Researcher: The target is a WXG100 family type VII secretion protein from Lachnospiraceae, possibly just one domain of it. The binder is a nanobody, numbered sequentially along its chain.

Target: MAKKITVTTQSLRSKKSNLENKNQQLSNKISKLVEAEAKLNQQWDGEANDKFHAAFNADKAKMDKFHAAIQKYCTSLENIIKQYEKTEQANAQIASKRTYH

Starting nanobody: QVQLQESGGGLVQAGGSLRLSCVASGRTDSLLAMVWFRQAPGKERKFVAAIMGGRTNYAESVKGRFTISRDNAKNTVHLQMNSLKPEDTAVYYCHSISYETQEEYWGKGTQVTVSS

This is the structural model for those sequences.
């Protein structure tokens, strides 16, 4: 019983950590793309590139929305994990009182 | 380490057509866009056309006459140049940037000469 609950919360925390790491990688890539697009715009002197820049910003906005959605999902998952951890801690205290070994 | 190679330049009469190609090789998966520039003798390098994803942009002086396209299978970008004018005479350069390294890459250029 305590072993099964512990494995479940470890698995959920591992999955949340992986999502957070991937979401940070997405944030870093967005920053790199913005920097590179700015350098390209400096090379386009004299010609309006407003359509190109607008299209890039639309793509950036989609990525920002996806990043924000993953953040919200991770917050919800954290709340679920905290509930399971409370149950896990309570069960471990019961087992300790019974000299569980 | 990206190498860009242009080809397809040459001598053509006014009103004629040429098709330029830029082949990208090496670590091309982080290239943001493919851009054509041109430089006439004694002039500054000027923007011609760009493709990023499926989106294109053109200098006003070439709209309706030039078309940029991409062949993803061959890492090749094309510039179809129609209704050529003597003022299109220039060395045409292919250009890109890696968003991972922020390194800029330029081809060696290909000469386009339009005679009247």
């Amino acid at each position: 019983m305590a072993k099964k609950i512990t494995v479940t919360t470890q698995s959920l925390r591992s999955k949340k950590s992986n999502l957070e790491n991937k979401n940070q990688q997405l944030s870093n890539k967005i920053s790199k793309l913005v920097e590179a697009e700015a350098k390209l715009n400096q090379q386009w002197d004299g010609e309006a590139n407003d359509k190109f820049h607008a299209a890039f910003n639309a793509d950036k906005a989609k990525m920002d929305k996806f990043h924000a959605a993953i953040q919200k999902y991770c917050t919800s998952l954290e709340n679920i994990i905290k509930q399971y951890e409370k149950t896990e801690q309570a069960n471990a205290q019961i087992a300790s009182k019974r000299t569980y070994h | 380490q990206v190498q860009l190679q242009e080809s397809g330049g040459g001598l053509v009469q006014a009103g004629g057509s040429l098709r330029l190609s830029c082949v990208a090789s090496g670590r091309t998966d982080s290239l943001l866009a493919m851009v054509w520039f041109r430089q006439a003798p004694g002039k500054e390098r000027k923007f011609v056309a760009a493709i990023m994803g499926g989106r294109t942009n053109y200098a006003e002086s070439v709209k309706g006459r030039f078309t940029i396209s991409r062949d993803n299978a061959k890492n090749t970008v094309h510039l179809q140049m129609n209704s050529l004018k003597p003022e299109d005479t220039a060395v045409y350069y292919c250009h890109s940037i890696s968003y991972e390294t922020q390194e800029e890459y330029w081809g060696k250029g290909t000469q386009v000469t339009v005679s009247s």

Where is the site?

Modeller: It spans helical surfaces from Lys29 to Asp59 of the target, with Trp44 in a connecting loop. Every structure and effect here is computed, not measured, with each effect resting on how a model rates the interface.

Researcher: What happens with tyrosine in place of Ile51 and isoleucine in place of Arg55, in the binder's CDR2?

Modeller: A large predicted loss. Ile51 only grazes the target's Phe52, but Arg55 forms a salt bridge with its Asp59, which isoleucine cannot do. That may contribute, though the mutant has no reliable pose to inspect.

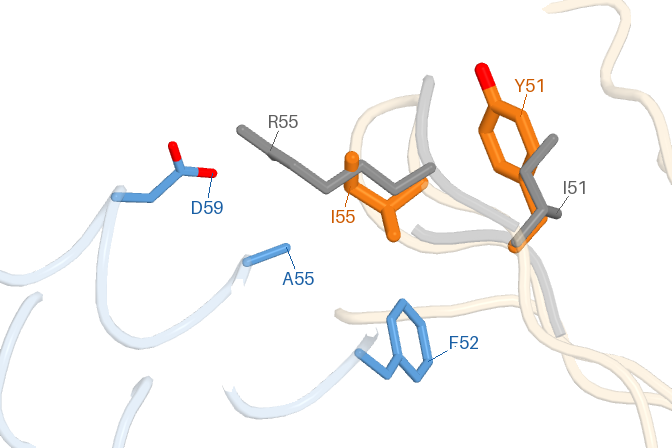
Isoleucine in place of Arg55 and tyrosine in place of Ile51 near Phe52, Ala55 and Asp59, with old side chains gray, new ones orange and target residues blue. These views use one predicted model apiece and draw its polar contacts as dashes; the text follows the consensus of the predictions, so the two can differ.

Researcher: And leucine in place of Met52 in CDR2, with valine in place of Gln102 in CDR3?

Modeller: These are predicted to diminish binding sharply. Met52 lies against the target's Phe52 and Phe56, and Gln102 hydrogen-bonds to the backbone of its Lys32. Branched leucine may fit less well, and valine has no polar group, but the new pose is uncertain.

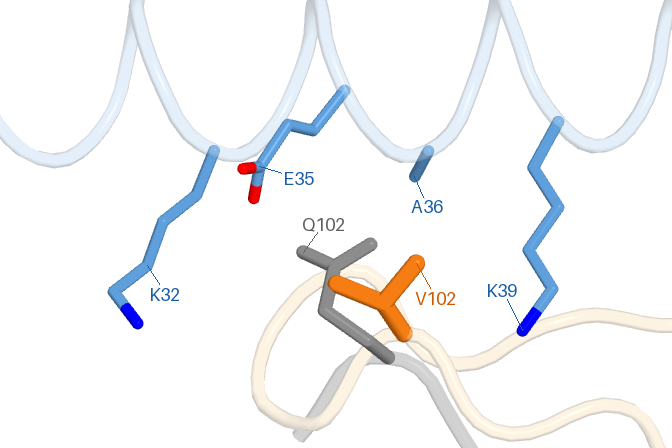
Valine in place of Gln102, near the target's Lys32, Glu35 and Ala36.

Researcher: What about tyrosine in place of Arg55 and phenylalanine in place of CDR3's Tyr99?

Modeller: The predicted loss is large. Arg55's charge goes, as does the hydroxyl of Tyr99, which rests on the target's Lys29, Lys32 and Leu33. With no dependable pose, the cause stays open.

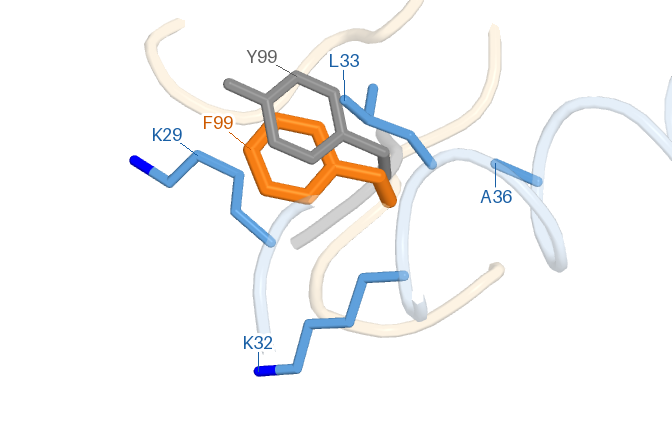
Phenylalanine in place of Tyr99, near the target's Lys29, Lys32 and Leu33.

Researcher: Suppose valine in place of Gln102 comes with aspartate in place of Glu104, also in CDR3.

Modeller: That is predicted to diminish binding, so the starting nanobody remains the working design. Gln102's hydrogen bond is again impossible, and shorter aspartate may not reach the target's Gln43 as Glu104 does. The pose is too uncertain to check.

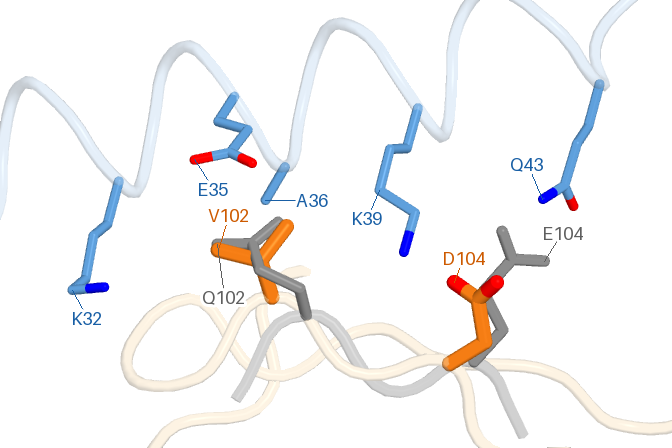
Valine in place of Gln102 and aspartate in place of Glu104, near the target's Lys32, Ala36 and Gln43.

Researcher: How about phenylalanine in place of both Gly53 and Tyr58 in CDR2?

Modeller: A predicted gain, and both join the working design. Neither original residue holds a steady contact. Phe53 now meets the target's Leu33 and Phe56, while Phe58 just brushes its Ala48. Covering that hydrophobic patch is a plausible reason, though the substitutions are not separated.

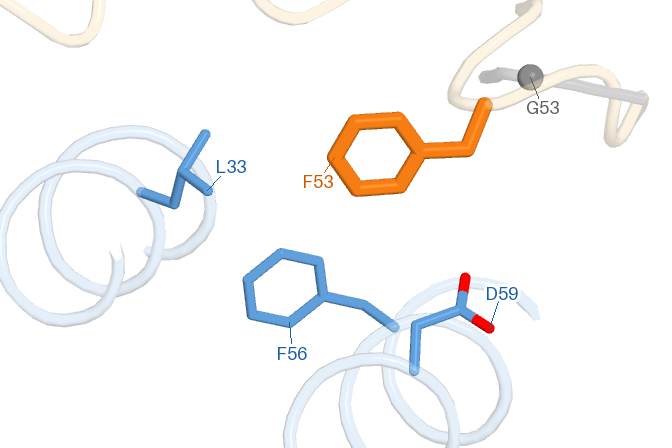
Phenylalanine in place of Gly53, near the target's Leu33, Phe56 and Asp59.

Researcher: And valine in place of both Ile51 and Asn57 in that loop?

Modeller: This mutant is predicted to boost binding and becomes the working design. Val51 loses a faint contact. Val57 gives up asparagine's hydrogen bond to the target's Ala48 backbone but nestles against Ala48, Lys51 and Phe52, suggesting this spot suits nonpolar packing. The binder's Ala33 also reaches that Phe52, while its His95 loses a hydrogen bond to the target's Gln43.

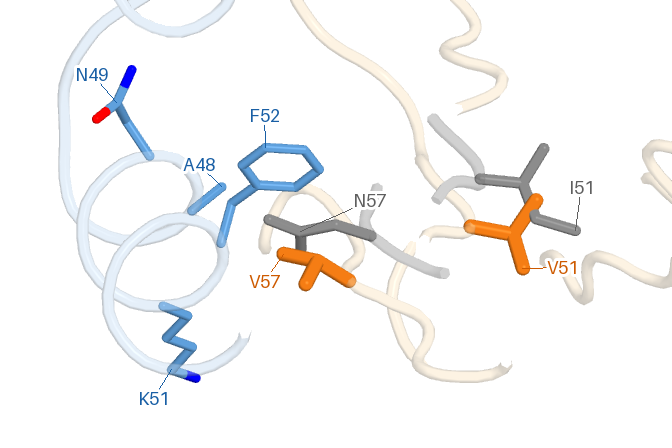
Valine in place of Asn57 and Ile51, near the target's Ala48, Lys51 and Phe52.

Researcher: What does tyrosine in place of CDR1's Leu32 do, with tryptophan in place of Glu104?

Modeller: It brings a large predicted loss. Leu32 touches the target's Ala36 and Glu37, and tyrosine adds Leu33, Leu40, Phe52 and Phe56. Trp104 trades a hydrogen bond for packing on the target's Lys39 and Gln43. The extra contacts do not explain the result, though crowding is possible.

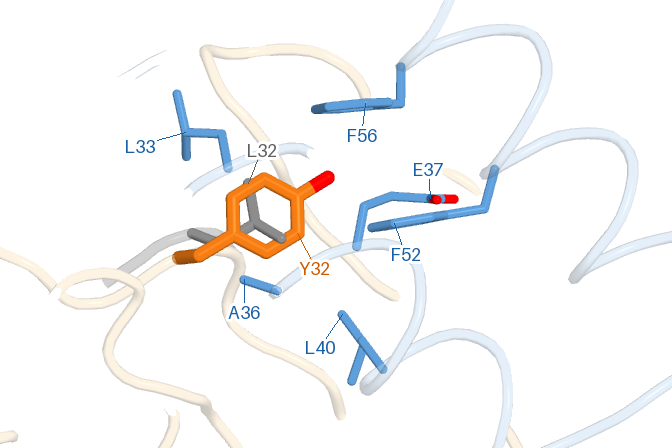
Tyrosine in place of Leu32, near the target's Leu33, Ala36, Glu37, Leu40, Phe52 and Phe56.

Researcher: And glutamate in place of Leu32, with alanine in place of Phe53?

Modeller: Predicted binding diminishes greatly. Glu32 leaves the target's Ala36 and Glu37 for Leu33, perhaps repelled by the like charge. Alanine loses the ring's contact with the target's Phe56 and scarcely reaches Asp59. Both remove hydrophobic surface.

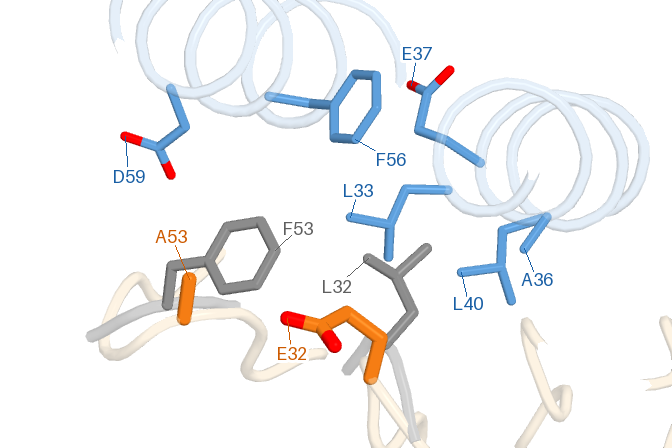
Glutamate in place of Leu32 and alanine in place of Phe53, near the target's Leu33, Glu37 and Phe56.

Researcher: What of isoleucine in place of Tyr99 and aspartate in place of Glu100, in CDR3?

Modeller: Here the predicted loss is large. Isoleucine keeps tyrosine's neighbours, while the acid's salt bridge moves from the target's Lys32 to Lys29. The flat ring or glutamate's reach may matter, but such similar contacts explain little.

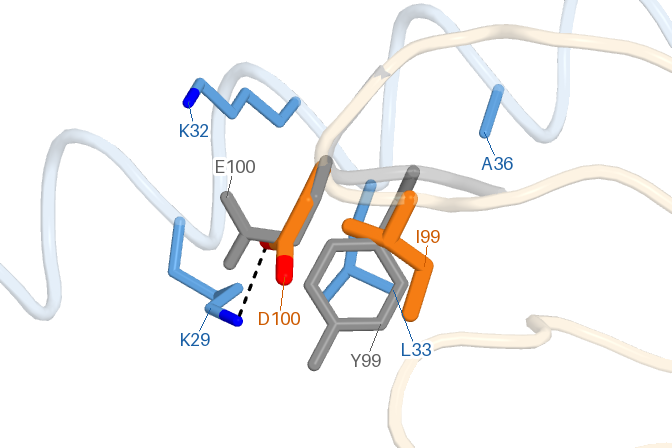
Isoleucine in place of Tyr99 and aspartate in place of Glu100, near the target's Lys29, Lys32 and Leu33.

Researcher: How does methionine in place of CDR1's Val35 fare, with tyrosine in place of Phe58?

Modeller: It is predicted to diminish binding. Methionine keeps valine's contact with the target's Leu40 and adds Trp44, but the binder's Phe37 comes away from the target's Gln43, possibly displaced by the longer chain. Tyr58 loses the light touch on the target's Ala48.

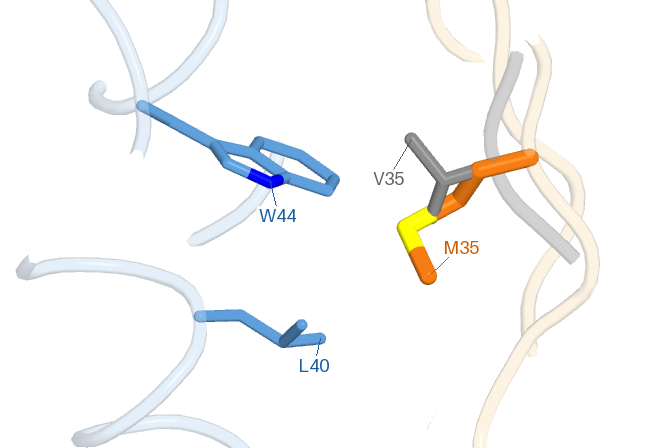
Methionine in place of Val35, near the target's Leu40 and Trp44.

Researcher: And methionine in place of Leu32, with threonine in place of CDR3's Ile97?

Modeller: A steep predicted loss, with no trustworthy pose. Ile97 sits against the target's Ala36, Lys39 and Leu40, next to Leu32's patch. Smaller, polar threonine probably suits that surface poorly, but flexible methionine could also contribute.

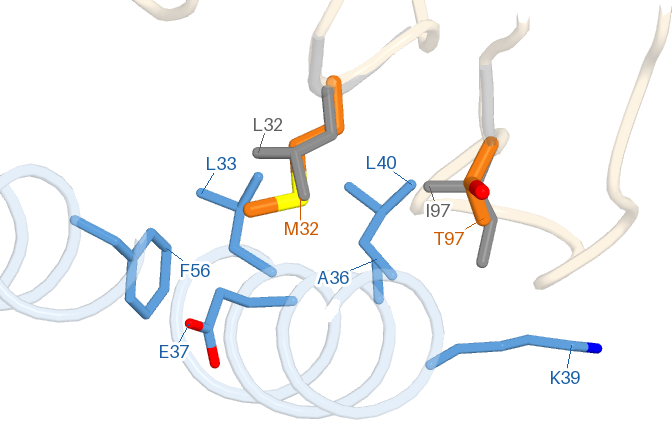
Methionine in place of Leu32 and threonine in place of Ile97, near the target's Ala36, Glu37, Lys39 and Leu40.

Researcher: What about asparagine in place of Val57 and leucine in place of Ile97?

Modeller: Together they are predicted to diminish binding greatly. Asparagine regains its hydrogen bond to the target's Ala48 but loses Lys51, and leucine keeps isoleucine's partners. The binder's Ala33 and Phe53 also lose contacts, hinting at a shifted fit.

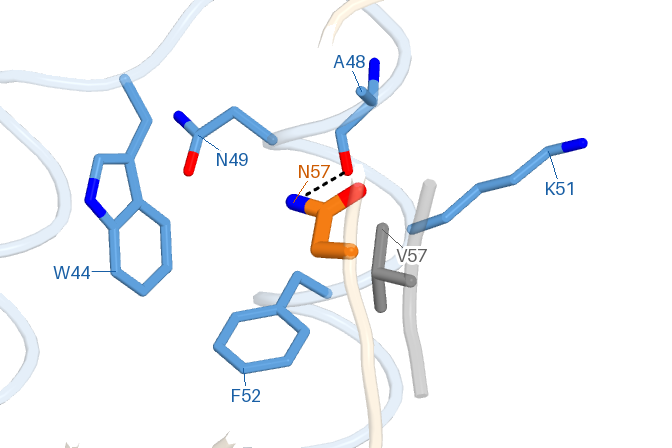
Asparagine in place of Val57, near the target's Ala48, Lys51 and Phe52.

Researcher: And histidine in place of Arg55, with phenylalanine in place of Glu104?

Modeller: The pair is predicted to boost binding, and the working design takes both. Histidine replaces the salt bridge to the target's Asp59 with a hydrogen bond, and removes a positive charge near its Lys62. Phe104 gives up glutamate's hydrogen bond to lie on the target's Lys39, Leu40 and Gln43, while the binder's His95 bonds to Gln43 again. Less repulsion and more hydrophobic burial may both help.

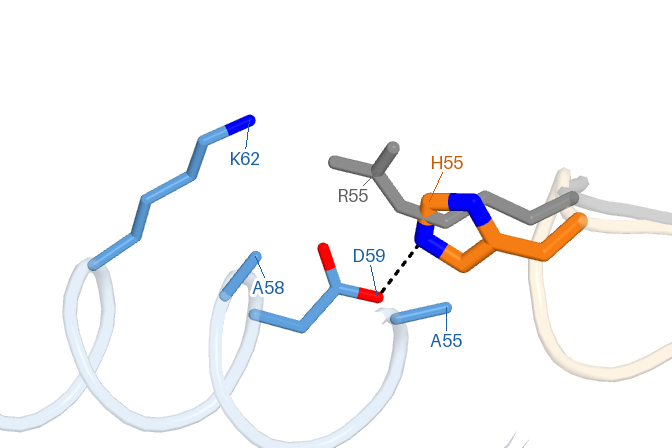
Histidine in place of Arg55, near the target's Ala55, Asp59 and Lys62.

Researcher: What happens with glycine in place of CDR2's Ala50 and phenylalanine in place of Ile97?

Modeller: The result is a large predicted loss. Without alanine's methyl, position 50 hardly meets the target's Phe52, and Phe97 keeps Ala36 and Leu40 but drops Lys39. The binder's Leu32 and Ala33 lose contacts while its framework gains some with the target's Glu47, suggesting the nanobody tilts.

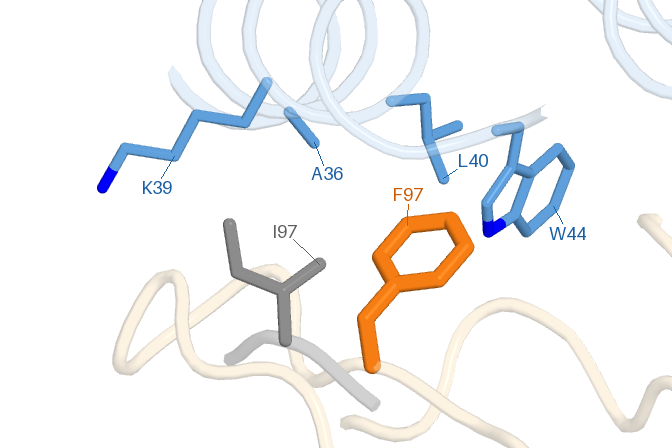
Phenylalanine in place of Ile97, near the target's Ala36, Lys39 and Leu40.

Researcher: And isoleucine in place of Leu32, with tryptophan in place of Phe104?

Modeller: That gives a predicted loss. Ile32 swaps the target's Phe56 for Leu33. Trp104 misses the target's Leu40, and the binder's His95 loses its hydrogen bond to Gln43. The larger ring may seat less well, though either substitution could be responsible.

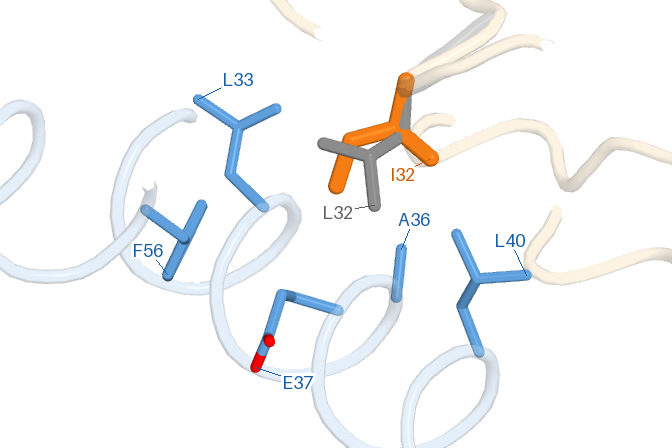
Isoleucine in place of Leu32, near the target's Leu33, Ala36, Glu37 and Phe56.

Researcher: What does asparagine in place of Val57, with leucine in place of Ile97, do in the current working design?

Modeller: Again the predicted loss is large. Asn57 loses the target's Ala48 and Leu97 its Lys39, while the binder's Val35, Phe37 and Met52 each shed a contact. Branching shape may matter at both positions.

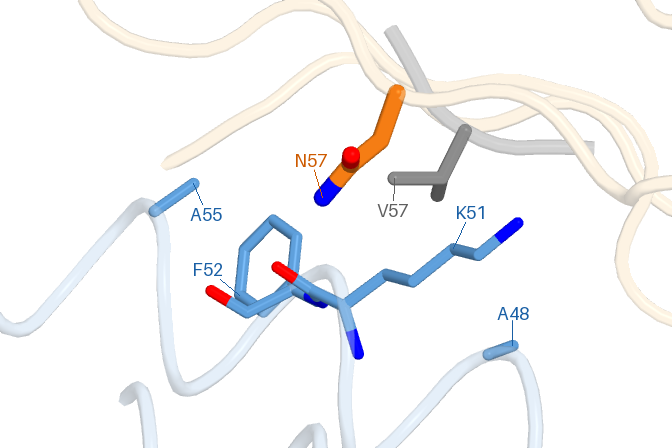
Asparagine in place of Val57, near the target's Ala48, Lys51, Phe52 and Ala55.

Researcher: Which design is best overall?

Modeller: The one carrying Val51, Phe53, His55, Val57, Phe58 and Phe104. Its modelled interface is confident, with a large predicted gain over the start.

Final nanobody: QVQLQESGGGLVQAGGSLRLSCVASGRTDSLLAMVWFRQAPGKERKFVAAVMFGHTVFAESVKGRFTISRDNAKNTVHLQMNSLKPEDTAVYYCHSISYETQEFYWGKGTQVTVSS

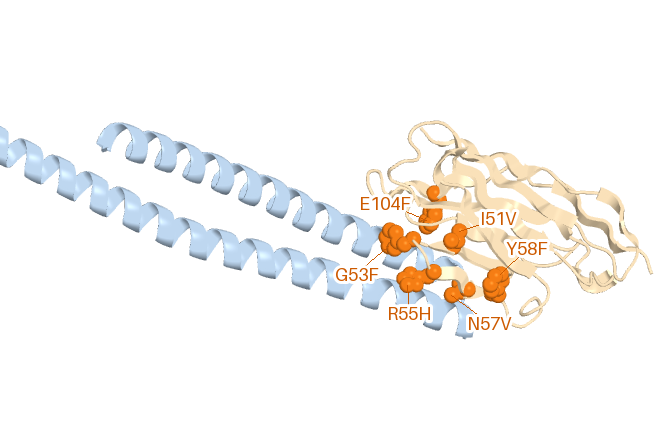
The final complex, with the target pale blue, the binder pale orange and side chains that differ from the start as orange spheres.

Researcher: So what does this target want from a binder?

Modeller: The predictions favor close nonpolar packing, though paired substitutions leave individual credit uncertain. The target's Phe52 is surrounded by the binder's Ala33, Ala50, Met52 and Val57, with an aromatic ring at binder position 53 nearby. The target's Ala36, Lys39 and Leu40 suit the binder's Leu32, Val35, Ile97 and Phe104, and its Trp44 meets framework Phe37 and Phe47.

Around these, the predictions favor the binder's His55 bonding to Asp59, His95 to Gln43, and Tyr99, Glu100 and Gln102 gathered at the target's Lys32. They argue against replacing the binder's Leu32, Ile97 or Gln102, putting tryptophan at 104, or returning asparagine to 57. More contacts alone do not ensure a predicted gain.